A binder for this site on an HPP family protein from Methanosarcina faces a largely polar surface, where a short helix runs into a loop and offers carboxylates, serine hydroxyls and exposed backbone. Such groups are comfortable in water, so a partner has to repay whatever solvation it takes away. The structures and binding effects described here were all computed, and none was measured.

The target sequence: MNVSEIMSEGPVSIKEGEFVTHARQLMRDHFLRGLIVVDEGNRLVGMLNDQDIMNVTSTRSNVTVSGYARQSPTITPDMDVVKAAKLMVQSKQNRVPVVKSTTDRTVMGILSDVDILRNADLPRNVSKTIEAIMTKKS

The starting nanobody, numbered sequentially like the target: QVQLVEYGGGSVQAGGYLRLSCVASGSSISGYAMGWYRQAPGKERELVASILSNGYTNYADSVKGRFTISRDNAKNTVYLQMNSLKPEDTAVYYCAARYARFGGKYYWGQGTQVTVSS

In silico complex, binder last:
Amino acid sequence: MNVSEIMSEGPVSIKEGEFVTHARQLMRDHFLRGLIVVDEGNRLVGMLNDQDIMNVTSTRSNVTVSGYARQSPTITPDMDVVKAAKLMVQSKQNRVPVVKSTTDRTVMGILSDVDILRNADLPRNVSKTIEAIMTKKS
Amino acid sequence: QVQLVEYGGGSVQAGGYLRLSCVASGSSISGYAMGWYRQAPGKERELVASILSNGYTNYADSVKGRFTISRDNAKNTVYLQMNSLKPEDTAVYYCAARYARFGGKYYWGQGTQVTVSS
Repeated sequence: MNVSEIMSEGPVSIKEGEFVTHARQLMRDHFLRGLIVVDEGNRLVGMLNDQDIMNVTSTRSNVTVSGYARQSPTITPDMDVVKAAKLMVQSKQNRVPVVKSTTDRTVMGILSDVDILRNADLPRNVSKTIEAIMTKKS
Repeated sequence: QVQLVEYGGGSVQAGGYLRLSCVASGSSISGYAMGWYRQAPGKERELVASILSNGYTNYADSVKGRFTISRDNAKNTVYLQMNSLKPEDTAVYYCAARYARFGGKYYWGQGTQVTVSS
């Protein structure tokens, strides 16, 4: 089973030149604690988390998200799900951007620990392995 | 609810070709990730090809370069063009759908038999 079989397409994202106030609105409106930050070509710039922009206490509406995006580990749609789950645990990430390839960082979707754990079509031995990796070690 | 019906299975000689169709009803497939899976006797069901709602395709290594998945959202149909068929491609082929923005439940067709004789 690979990442493309369980990932979520069309993740909520924000362009790097957009304002922190818009990022806050997107997180609030979509009940998200983090956003994918992209460039004008939908290529991954990084991940934004709510704590980073909560520390921006100013009412300055012209502060852009580009300065707050953090590097994130990435996965690809053809990556094995067990390998992806191990990477997520090792990097302590509960959500990881899915990019087209190691050389083309166009955002294809997002994979979350919830997506992996809720997938009823996982082979039983795979789902047990992932559950052991994701729930009792995190 | 989406319901899926597969068409185009049959028997063919090695090196031949077949085109499978999967016609959906009950919902538009535009919001679904679609796929073809196959199961040979005594084996687990395996992914053959998938096509995401955004058009991205993925293939099993064993079929890359021989099979092509495509979707026609206006006709609510997904296709699998199978070229250069091998006896190892003999299986029941299933169409599958999963809602693209949320994981979880897969919807399955009844399957269509593909038999490749040497």

In the starting model, the binder's framework residues Y37 and L47 met target E5. From CDR2, L52, S53 and N54 gathered around target E9, while Y56 lay against target P77 and M108. From CDR3, R98, A100, R101 and Y106 hydrogen-bonded to the target between S4 and E9, largely through its backbone, and Y106 also reached target D121.

In the first round, introducing L52→F + R98→H into the binder sharply decreased its predicted affinity. The variant had no reliable docking position. Histidine is too short to reproduce the arginine's hydrogen bonds to the backbone of target S4, E5 and M7, and phenylalanine may have crowded target E9. Either could have been responsible.

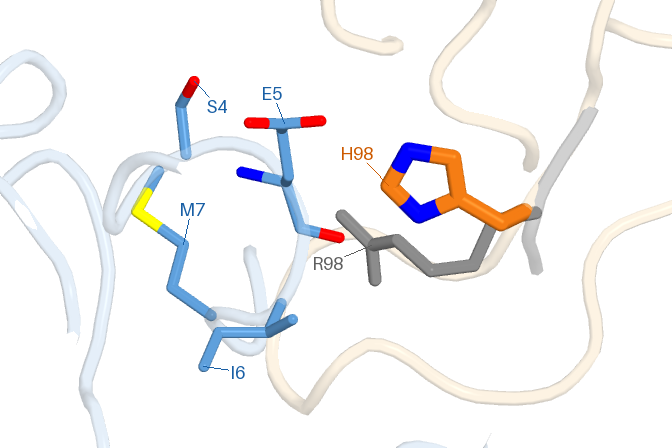
R98→H overlaid on the earlier pose near target S4, E5, I6 and M7, with the old side chain gray, the new one orange and target residues blue. In every panel, a dashed line is a polar contact in that particular model; the text goes by what most predictions agree on, which may be fewer bonds.

In the presence of T57→P + G104→K, modelled binding appeared enhanced, and this design became the current lead. The glycine had only grazed the target, whereas the lysine formed a salt bridge with target D115. Binder S50 gained a hydrogen bond to target S4, Y37 settled against target E5 and L52 reached target M7, although N54 lost its backbone bond to target E9. Position 57 made no lasting contact either way, so the lysine was the more obvious explanation, but it was not tested alone.

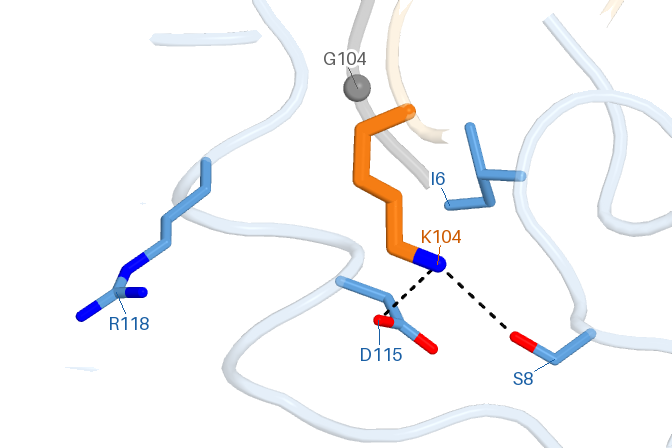
G104→K with target I6, S8, D115 and R118.

According to the structural model, N54→D greatly decreased binding. The asparagine had sat at the fringe of target E9 and M108, and the aspartate variant could not be placed with confidence. Repulsion from E9 was the likely cause, since charge acts beyond direct contact.

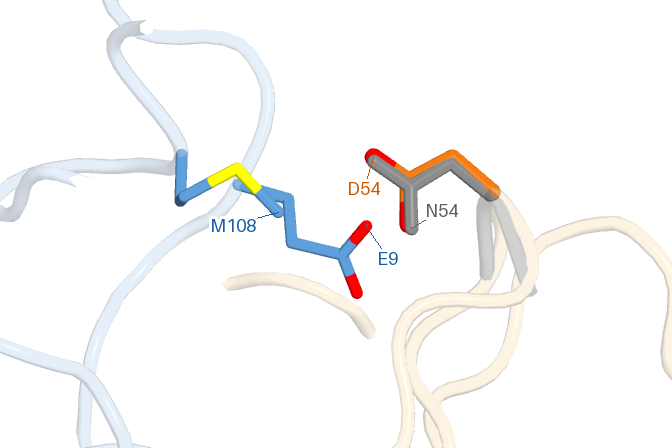
N54→D superposed on the earlier pose beside target E9 and M108.

Introducing A100→H also cut predicted affinity steeply, leaving no dependable pose. The alanine had nestled against target E9, the two main chains hydrogen-bonded together. An imidazole ring probably did not fit with the backbones so close.

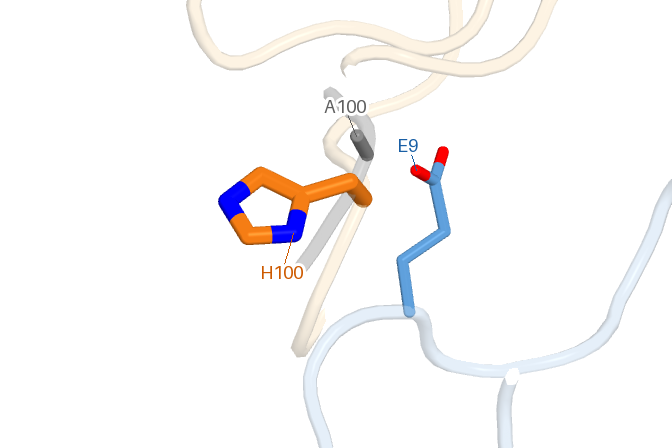
A100→H beside target E9.

With L52→W + K104→D, computed binding appeared greatly diminished and the docking became uncertain. A bulky indole replaced the leucine lying against target M7 and E9, while an acid replaced the salt-bridge partner of target D115. Crowding and repulsion were both plausible.

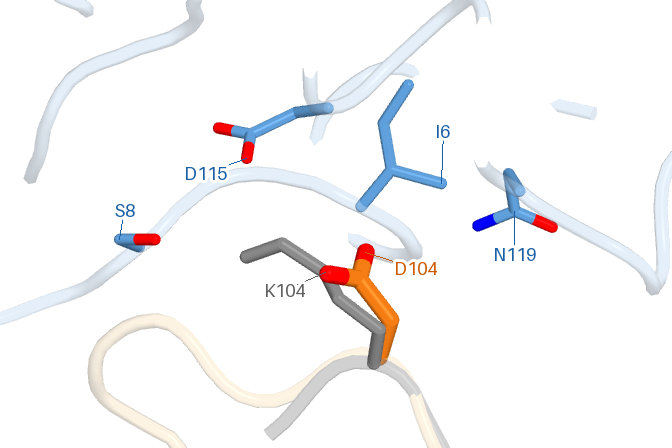
K104→D overlaid on the earlier pose near target S8, D115 and N119.

According to the model, S50→F increased binding, and it was carried forward. The serine's hydrogen bond to target S4 gave way to an aromatic ring resting against S4 and E5, and binder N58 gained hydrogen bonds to target N2 and S4. Even polar residues have carbon surfaces to cover, and the ring presumably exploited these while N58 met the need for a polar partner.

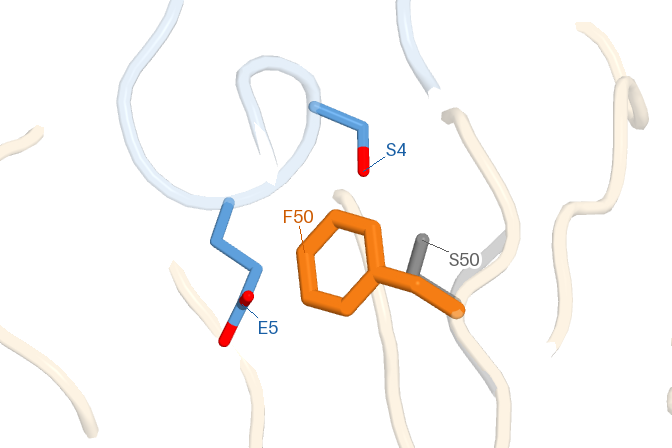
S50→F against target S4 and E5.

Introducing F50→S + Y56→W + A100→N + Y106→L drastically lowered predicted affinity, and no convincing complex emerged. The set removed the new ring, enlarged the residues facing target P77 and E9, and gave up the tyrosine that bonded to the backbone of target E5. Their separate effects could not be untangled.

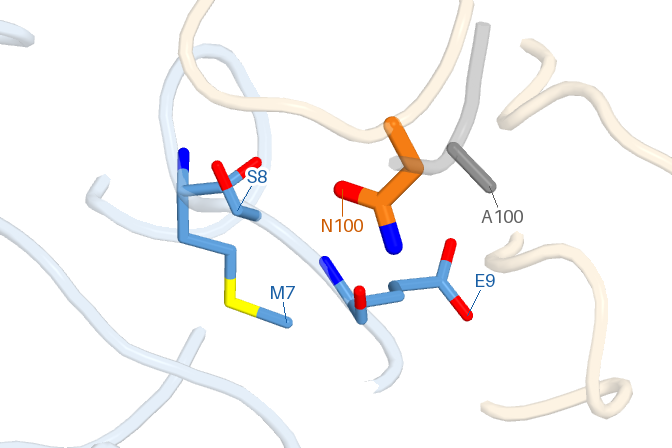
A100→N laid onto the earlier pose beside target M7, S8 and E9.

In the presence of F102→S, modelled binding appeared essentially unaffected, and the current lead stayed. The phenylalanine had no persistent contact and the serine merely brushed target S8, so there seemed little to gain or lose here.

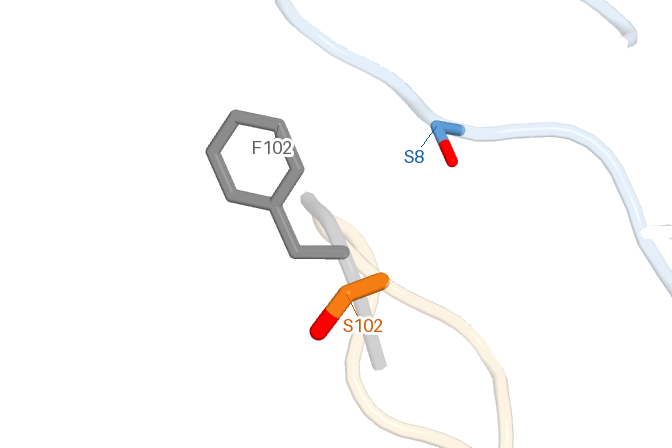
F102→S near target S8.

The model indicated that S53→K + Y56→F + K104→W + Y106→A decreased binding severely, with no trustworthy pose remaining. The mutations removed the hydroxyl bonded to target E9, the lysine lying against target D115 and the tyrosine spanning target E5 and D121. A lysine near E9 might look attractive, but any benefit did not rescue this combination.

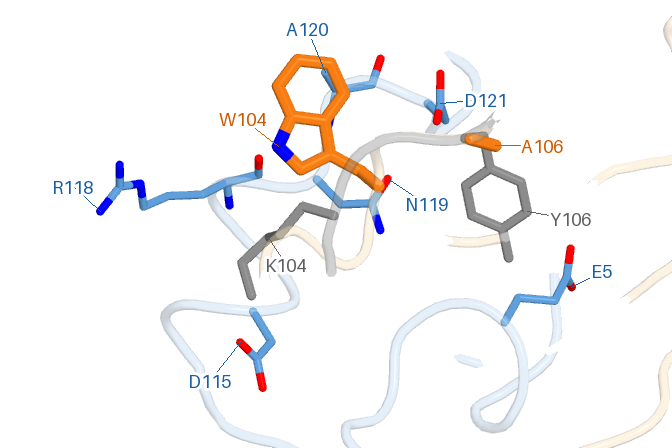
K104→W + Y106→A superposed on the earlier pose near target E5, D115, R118 and D121.

Introducing I29→L + G31→P + F102→S + K104→R increased predicted affinity, making this the current lead. The contacts did not explain the gain. Neither CDR1 position engaged the target steadily, and S102 again only skimmed target S8. The arginine gave up the lysine's contact with target D115 and approached the like-charged target R118, while binder Y106 lost its bond to target D121. Proline may have stiffened CDR1, but no mutation could be credited individually.

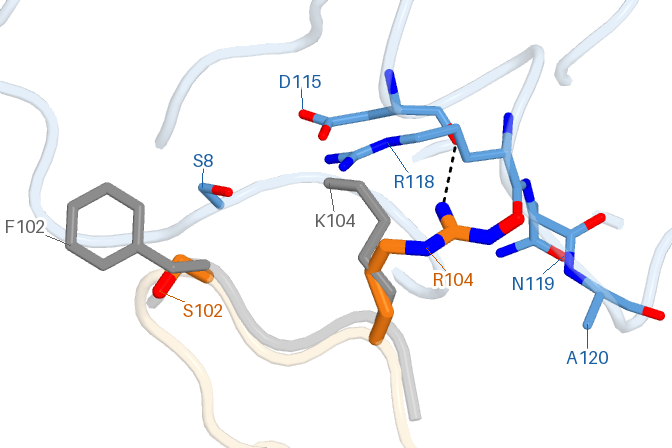
K104→R + F102→S with target S8, D115 and R118.

With L52→I, computed binding appeared greatly diminished. Isoleucine still lay against target M7 and E9, just as leucine had, so the contacts offered no reason. Branching closer to the backbone may have spoiled the fit or strained CDR2.

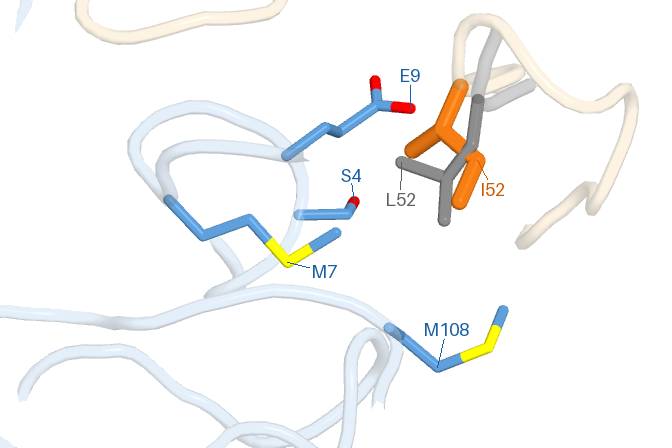
L52→I among target S4, M7, E9 and M108.

According to the model, S53→A decreased binding. The backbone hydrogen bond to target E9 survived, but the side-chain bond disappeared with the hydroxyl. Binder N54 gained a backbone bond to E9, S102 took over from R101 in bonding to target S8, and N58 left target D78. These adjustments apparently did not make up for the hydroxyl.

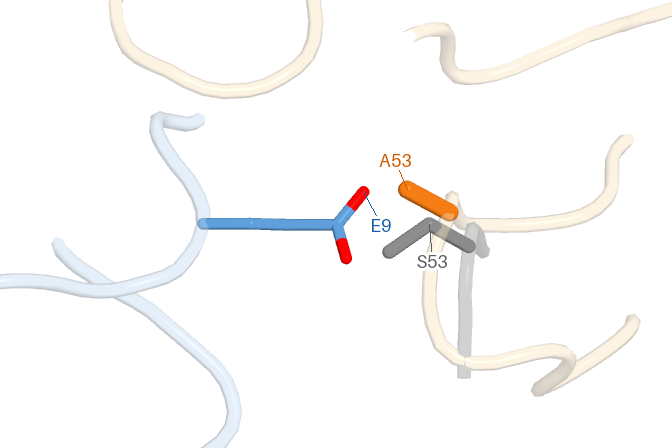
S53→A beside target E9.

Introducing S53→G + A100→G reduced predicted affinity heavily and left the pose unresolved. Both residues had held target E9. Glycine can still make backbone bonds, but the loss of the hydroxyl and methyl groups, together with added flexibility, probably loosened that grip.

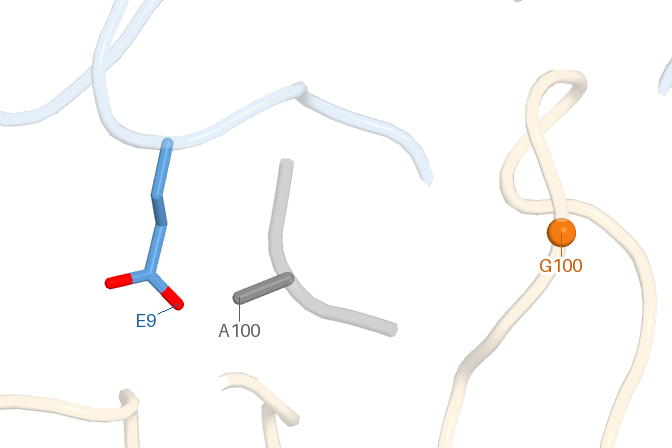
A100→G overlaid on the earlier pose beside target E9.

In the presence of F50→L + L52→Y + A100→P + S102→T, modelled binding appeared far weaker, without a credible docking position. The ring over target S4 and E5 was lost, and a larger residue faced target M7. Proline also lacks the amide hydrogen that backbone pairing with target E9 might require. Any of these could have contributed.

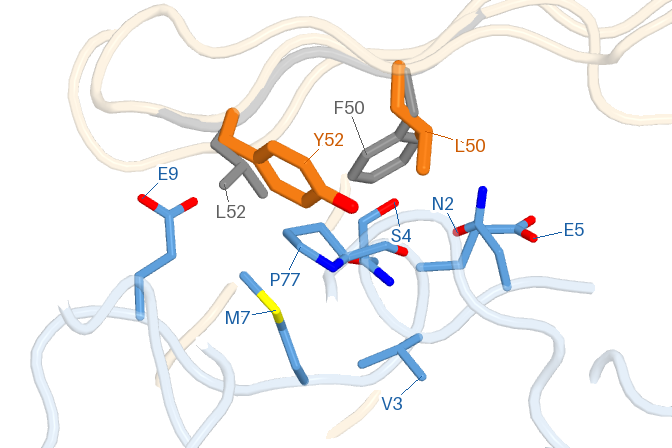
L52→Y + F50→L laid onto the earlier pose near target S4, E5, M7 and E9.

The model indicated that L52→K + Y56→L + R98→I + A100→H decreased binding drastically, again with no settled pose. Isoleucine could not replace the arginine's hydrogen bonds, and leucine offered less surface to target P77, K100 and M108. The set also included A100→H, which had been damaging alone.

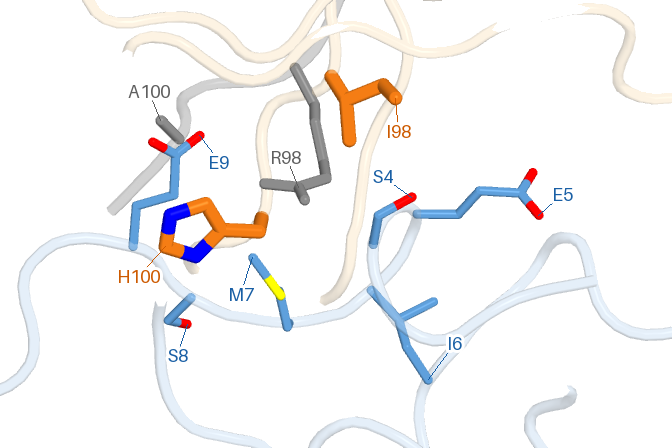
A100→H + R98→I superposed on the earlier pose along target S4 to E9.

The best design was therefore the one from the tenth round, differing from the start by I29→L + G31→P + S50→F + T57→P + F102→S + G104→R. It had a confidently modelled interface and was predicted to bind far better than the starting nanobody.

Its sequence: QVQLVEYGGGSVQAGGYLRLSCVASGSSLSPYAMGWYRQAPGKERELVAFILSNGYPNYADSVKGRFTISRDNAKNTVYLQMNSLKPEDTAVYYCAARYARSGRKYYWGQGTQVTVSS

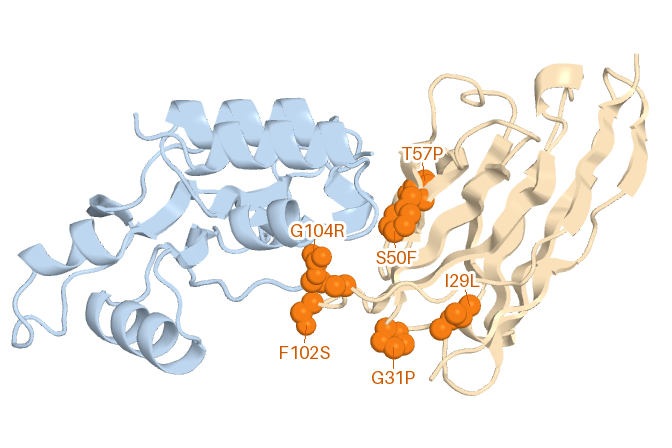
The whole final complex, with the target pale blue, the binder pale orange and side chains that differ from the start as orange spheres.

Overall, the predictions favored a binder that closely followed the target from S4 to E9. Around target E9, they favored leucine at binder position 52, a serine hydroxyl at 53, neutral asparagine at 54 and a small alanine at 100. Over target S4 and E5, they favored phenylalanine at binder position 50, supported by Y37, L47 and N58. Binder R98 and Y106 bonded to the target backbone, and Y56 covered target P77 and M108. These looked worth keeping, although they were only ever changed alongside other residues. Lysine or arginine at binder position 104 featured in improved designs, but a salt bridge there was not essential. The clearest things to avoid were an acid at 54, bulk at 100, losing the hydroxyl at 53 and even a conservative swap at 52.